User: Which surface does this 82-residue minibinder cover on its target, a plasmid stabilization protein from Rhizobiaceae?

Target: MPVYRLEYHPRAEQDLVDIHKFIEDYSGKITADRKLAEIEAATYRLADLPKIGSIRDDLRPRLRAIPAAEKAVICFTVDDETRTVFIICVGYAGSNWERQIKGRK

Starting binder: NKKIVKKLAKKAKKKFKKFKKVAKAGDSDEAFEALEELAEEMIDYYLQAFHYDEENDFDYSDLFSNLNDFLDVLFPRARARR

Folding the sequences together gives this model.
């Protein structure tokens, strides 16, 4: 059985940029680089374990969420027909990621 | 809300204790499905703690370590089933 593919919503890519800047401002570049690497590593793990995580159908049909980098949240959907994990949103450090999800198509 | 965050963290830790027991007992398909469910439940409590941690000052180091241990057990077992 093949591994699931990962696809990023364009706004999720921007979330990573915004999170890096936020952490850099608070804790410096080294910490920001490390936390971003931890978040990205967690998204790759979803290819092998697409069905883990808290189910958040209340926010979006088939939405799942997992923590990463201690205080980050990766929000994603899984399409079994195309074997794709779609990364919808990344939140960090008390951001209102639930509101971000509601604002994304 | 620090009291609610602590209660949720404690519930998540209980799921990790049960996870270790199931993982030690065997590596059947039924055990793997049970491990996935325990990981989902632990994650649900972890993320609920985020919701109530309004000051963003709870220490998640133990919970995150537990989550990584879940994933370290699950990854090779998932790969073996493909």
């Amino acid at each position: 059985m093949p591994v699931y593919r990962l696809e990023y919503h364009p706004r999720a890519e921007q979330d990573l940029v915004d999170i890096h800047k936020f952490i850099e401002d608070y804790s410096g570049k080294i910490t920001a680089d490390r936390k971003l690497a931890e978040i990205e590593a967690a998204t790759y793990r979803l290819a092998d374990l697409p069905k883990i995580g808290s189910i958040r159908d209340d926010l979006r049909p088939r939405l799942r969420a997992i923590p990463a980098a201690e205080k980050a949240v990766i929000c994603f959907t899984v399409d079994d027909e195309t074997r794709t994990v779609f990364i919808i949103c990344v939140g960090y450090a008390g951001s209102n990621w639930e509101r971000q999800i509601k604002g994304r198509k | 809300n620090k009291k609610i965050v602590k209660k949720l963290a404690k519930k998540a830790k209980k799921k990790f204790k049960k996870f270790k027991k199931v993982a030690k007992a065997g590596d059947s398909d039924e055990a793997f499905e049970a491990l996935e469910e325990l990981a989902e439940e632990m994650i649900d409590y972890y993320l609920q703690a985020f919701h109530y941690d309004e000051e963003n000052d709870f220490d998640y180091s133990d919970l995150f370590s537990n989550l990584n241990d879940f994933l370290d057990v699950l990854f090779p077992r998932a790969r073996a089933r493909r």

Reply: Its second helix lies across target Ile52 to Ser54 and a nonpolar strand patch of Ala65, Ile66, Pro67 and Val73. The following loop reaches target Lys71 and Ala93, while the third helix runs from target Glu70 to Arg45, Asp48 and Leu49. All structures and binding effects here are computed, not measured.

User: Does swapping binder leucine 47 to phenylalanine make it attach better?

Reply: No, it is predicted to attach less well. Leu47 sits on the strand patch. The ring keeps those contacts and adds target Ser54, but binder Ile43 and Phe50 lose packing, suggesting that the bulk displaces its neighbours. The start remains the parent, the best design so far.

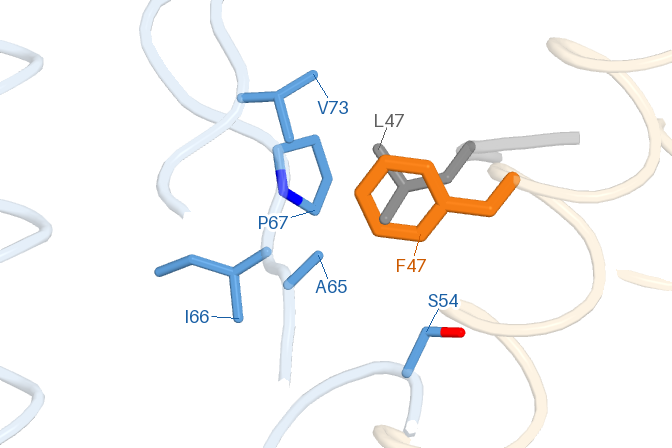
Leucine 47 to phenylalanine, with the old side chain gray, the new one orange, and target Ser54, Ala65, Ile66, Pro67 and Val73 blue. In every panel, a dashed line is a polar contact in that particular model; the discussion ignores those that don't recur across predictions.

User: Is aspartate 44 to asparagine expected to enhance or reduce affinity?

Reply: It is expected to reduce it greatly. Asp44, in the second helix, hydrogen-bonds to target Ser54. Asparagine could in principle do likewise, but the variant has no reliable modelled placement, so the cause is unclear.

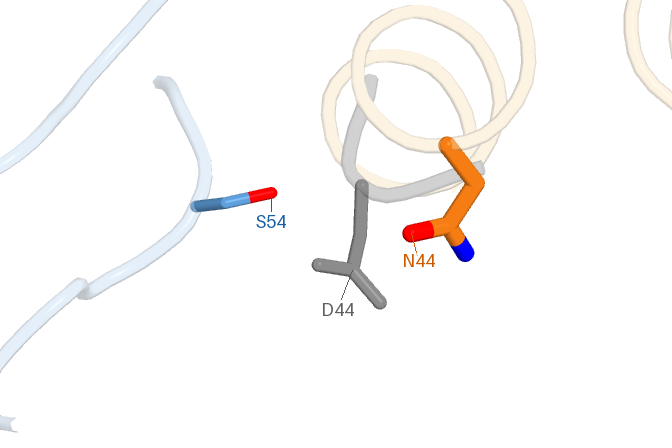
Aspartate 44 to asparagine, beside target Ser54.

User: What is the expected outcome of asparagine 68 to tyrosine?

Reply: Binding is likely much impaired relative to the parent. Asn68, in the third helix, grazes target Arg45. Tyrosine rests against it, while binder Arg82 loses its salt bridge to target Asp48. These changes hardly explain so large a drop.

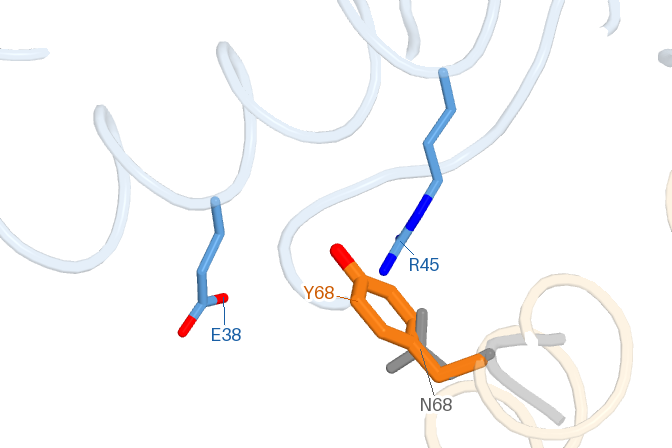
Asparagine 68 to tyrosine, with target Glu38 and Arg45.

User: Does asparagine 56 to aspartate give a stronger binder or a weaker one?

Reply: A far weaker one is predicted, with no dependable pose. In the binder's loop, Asn56 hydrogen-bonds to target Lys71 and the backbone of Ala93. Aspartate lacks the amide's hydrogen-bond donor, which may undo that network.

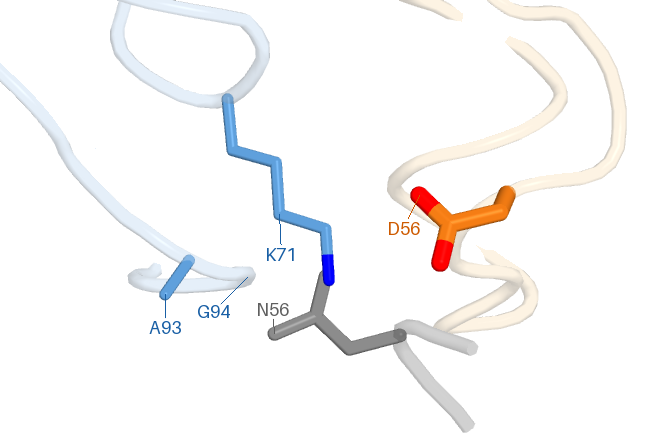
Asparagine 56 to aspartate, laid onto the parent's pose, with target Lys71, Ala93 and Gly94.

User: Can phenylalanine 75 to glutamine be regarded as beneficial?

Reply: Yes, it is predicted to benefit binding. Phe75, in the third helix, lies against target Arg45, Asp48 and Leu49. Glutamine hydrogen-bonds to both charged residues, so an amide probably suits this polar spot better than a ring. This variant becomes the parent.

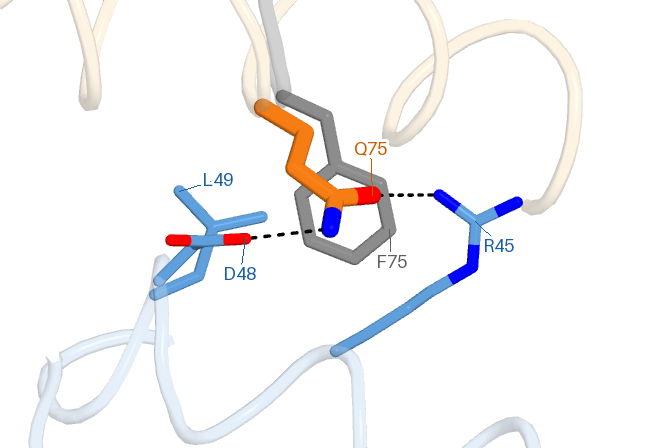
Phenylalanine 75 to glutamine, with target Arg45, Asp48 and Leu49.

User: Does binding get worse or better with aspartate 44 to lysine?

Reply: Neither, by prediction, so the parent stays. Lysine gives up the hydrogen bond to target Ser54, while binder His51 gains one to target Glu98. A negative charge at 44 thus seems dispensable, leaving the asparagine result unexplained.

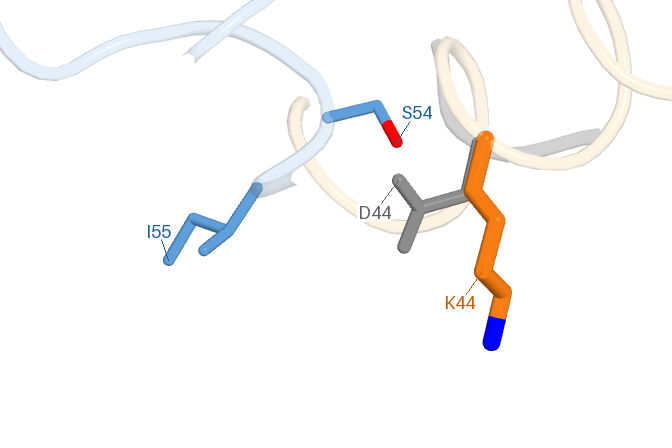
Aspartate 44 to lysine, near target Ser54 and Ile55.

User: Does the binder attach better after swapping leucine 47 to asparagine?

Reply: No, it is modelled to attach less well. Asparagine hydrogen-bonds to target Ser54 and the Ala65 backbone, but leucine's packing against target Ala65, Pro67 and Val73 disappears, as does binder Asp44's bond to Ser54. Taken with phenylalanine, this suggests the patch prefers a medium-sized nonpolar side chain.

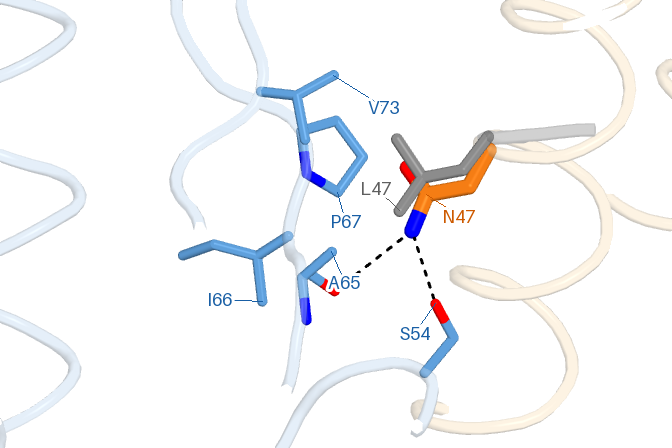
Leucine 47 to asparagine, with target Ser54, Ala65, Pro67 and Val73.

User: Should phenylalanine 64 to lysine enhance or reduce affinity?

Reply: It is expected to enhance it. Phe64, early in the third helix, contacts target Ala68, Ala69 and Glu70. Lysine still touches the latter two and forms salt bridges with target Glu38 and Glu70, despite target Lys35 nearby. A polar side chain plausibly fits these charged surroundings better. The new parent carries Lys64 and Gln75.

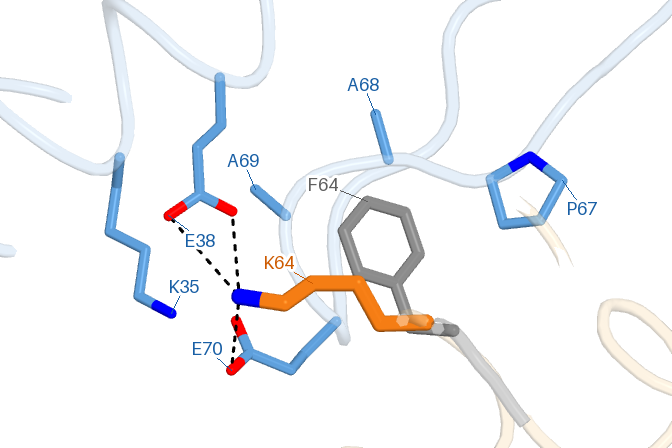
Phenylalanine 64 to lysine, with target Lys35, Glu38, Ala69 and Glu70.

User: What is expected from glutamate 40 to asparagine together with phenylalanine 58 to aspartate?

Reply: Predicted binding is greatly impaired. Both original residues only brush the target. Asn40, in the second helix, gains hydrogen bonds to the backbone of target Lys51 and Gly53, while Asp58 in the loop makes no lasting contact. Binder Asn56 loses its bonds to target Lys71 and Ala93, so a disturbed loop may be responsible, though neither swap can be blamed alone.

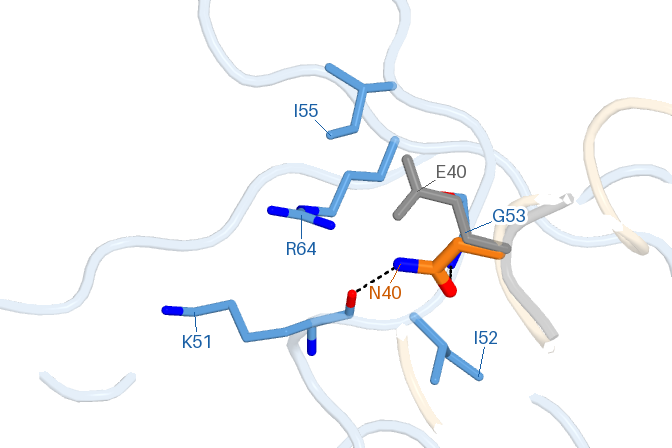
Glutamate 40 to asparagine, with target Lys51, Ile52 and Gly53.

User: Is the variant with leucine 71 to glutamate and leucine 74 to valine stronger or weaker than the parent?

Reply: Far weaker, as computed. In the third helix, Glu71 keeps leucine's contact with target Arg45 and adds a salt bridge, and Val74 still meets target Leu49. However, binder Asp72 loses its own bridge to Arg45, and binder Lys64 its bridge to target Glu70. The new pairing may merely replace an old one while nonpolar surface shrinks, but the swaps' effects cannot be separated.

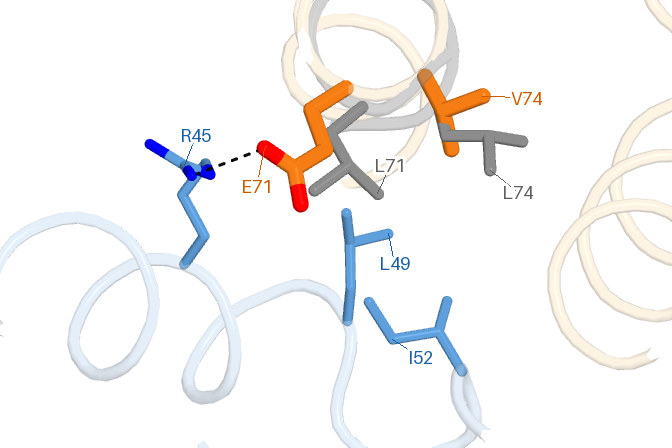
Leucine 71 to glutamate and leucine 74 to valine, with target Arg45, Leu49 and Ile52.

User: Is leucine 47 to phenylalanine beneficial when paired with phenylalanine 58 to isoleucine?

Reply: No, the pair is predicted to be detrimental. Phe47 again adds target Ser54 to leucine's contacts, and position 58 still just skims target Lys71. Binder Asn56 gains a bond to Lys71 but loses target Ala93. The result echoes Phe47 alone, leaving Ile58's share unknown.

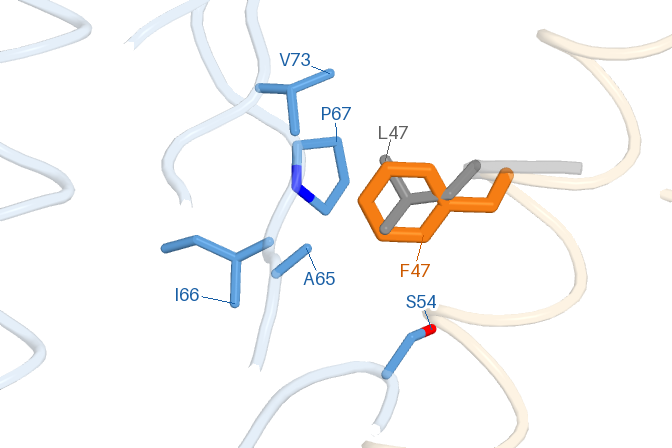
Leucine 47 to phenylalanine, with target Ser54, Ala65, Pro67 and Val73.

User: Does lysine 64 to aspartate make binding worse or better?

Reply: Most likely neither, according to the predictions. The salt bridges go, but aspartate hydrogen-bonds to the backbone of target Ala69 and Glu70, perhaps offsetting repulsion from Glu70. Polarity seems to matter more here than the sign of the charge. The parent keeps Lys64.

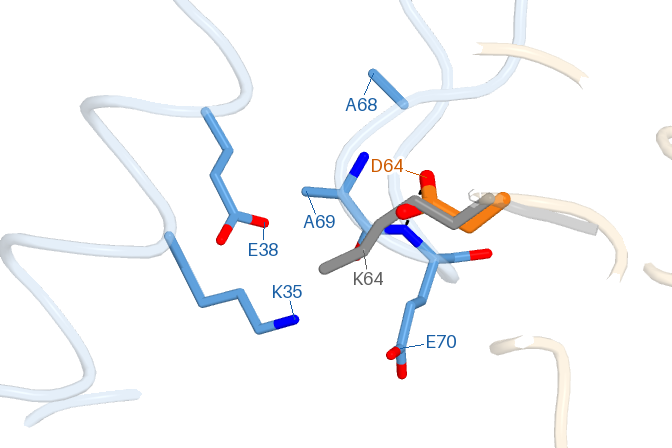
Lysine 64 to aspartate, with target Lys35, Glu38, Ala69 and Glu70.

User: Does tyrosine 46 to arginine help the binder attach?

Reply: No, it is predicted to attach far less well. Tyr46, in the second helix, rests on target Pro67 and hydrogen-bonds to the Glu70 backbone. Flexible, charged arginine probably cannot do both jobs, though its pose is too uncertain to confirm that.

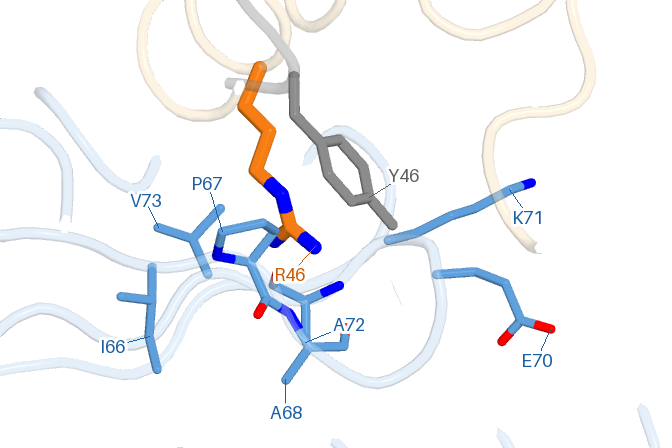
Tyrosine 46 to arginine, laid onto the parent's pose, with target Pro67, Glu70 and Val73.

User: Is asparagine 68 to glutamate affinity-enhancing or affinity-reducing?

Reply: It is expected to be neither, and is not kept. Like asparagine, glutamate scarcely reaches target Arg45. Binder Lys64 loses its salt bridge to target Glu70, again suggesting that this bridge is dispensable.

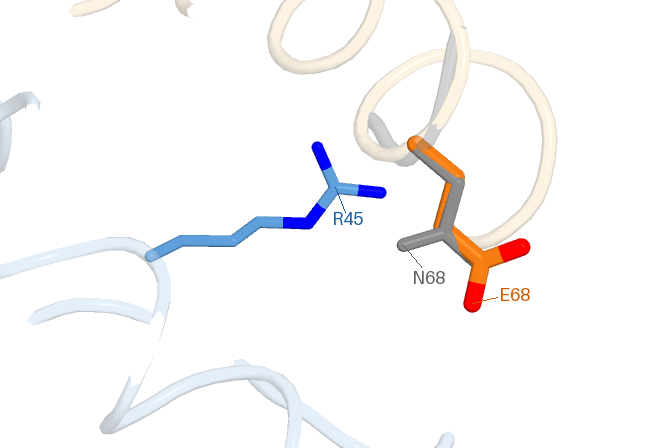
Asparagine 68 to glutamate, near target Arg45.

User: How should glutamate 36 to methionine plus phenylalanine 50 to methionine compare with the parent?

Reply: Predicted binding is improved. Both sit in the second helix. Glu36 has no stable contact, whereas Met36 reaches target Ile52. Met50 keeps the ring's contacts with target Lys71 and Val73 but drops Pro67 and Glu70. Covering nonpolar Ile52 may help, though neither swap is isolated. Both pass into the new parent.

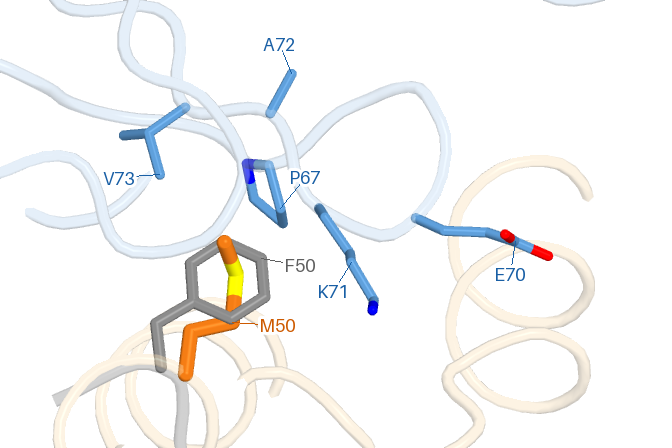
Phenylalanine 50 to methionine, with target Pro67, Glu70, Lys71 and Val73.

User: Do serine 61 to arginine and arginine 82 to aspartate together give a stronger binder or a weaker one?

Reply: Neither; modelled binding is about equivalent, and the parent stays. Arg61, in the third helix, loses serine's hydrogen bond to target Glu70. At the binder's tail, Asp82 still touches target Met1 but loses Pro2, Val3 and the Asp48 salt bridge. Those contacts may count for little, unless the swaps offset each other.

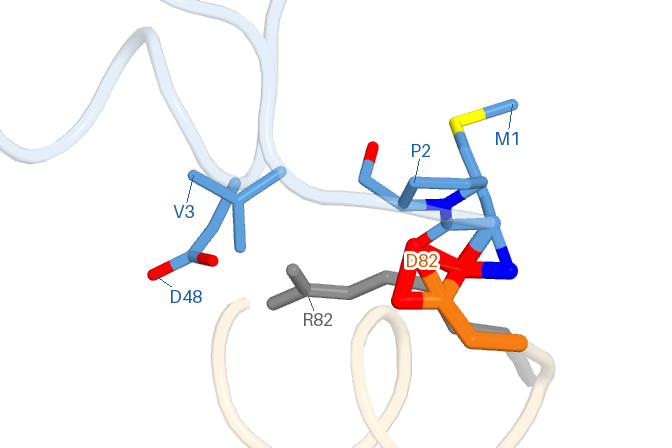
Arginine 82 to aspartate, with target Met1, Pro2, Val3 and Asp48.

User: Is serine 61 to proline beneficial for engaging the target?

Reply: No, it is predicted to be detrimental. The hydrogen bond to target Glu70 goes, and binder Tyr60 and Lys64 lose packing on target Glu70 and Ala69, respectively. Since the Arg61 variant sheds that bond without a net cost, proline's rigid backbone is the likelier cause.

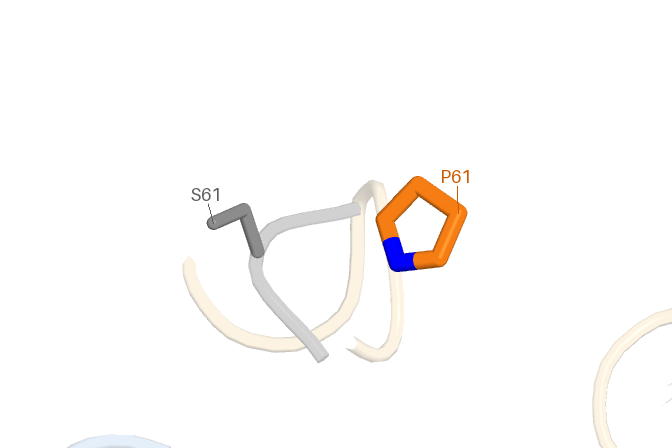
Serine 61 to proline, with the parent laid onto the new pose and no target residue near enough to draw.

User: Which design ranks highest overall?

Reply: The one combining Met36, Met50, Lys64 and Gln75. It is predicted to bind far better than the start, with a confidently modelled interface.

Its sequence: NKKIVKKLAKKAKKKFKKFKKVAKAGDSDEAFEALMELAEEMIDYYLQAMHYDEENDFDYSDLKSNLNDFLDVLQPRARARR

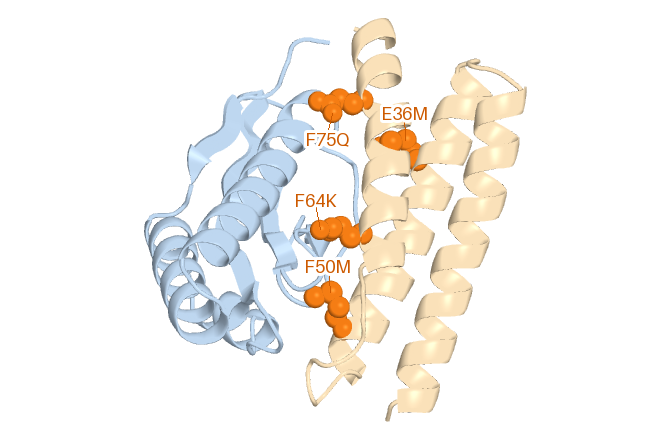
The whole final complex, with the target pale blue, the binder pale orange and side chains that differ from the start as orange spheres.

User: What does this target want from a binder?

Reply: The predictions favor a nonpolar centre with polar edges. Binder Ile43, Tyr46, Leu47 and Leu67 gather around target Pro67, with tyrosine preferred at 46 and a medium-sized nonpolar side chain at 47. Methionines at 36 and 50 are favored as a pair, and Asn56 appears to anchor the loop near target Ala93. Where the target is charged, polar residues outrank phenylalanine: glutamine at 75 facing target Arg45 and Asp48, and either lysine or aspartate at 64 facing target Glu70.

The predictions argue against phenylalanine or asparagine at binder position 47, arginine at 46, aspartate at 56, proline at 61, tyrosine at 68 and asparagine at 44, although lysine is tolerated there. They also disfavor Asn40 with Asp58, and Glu71 with Val74, two pairs that gain polar contacts locally while losing others across the interface.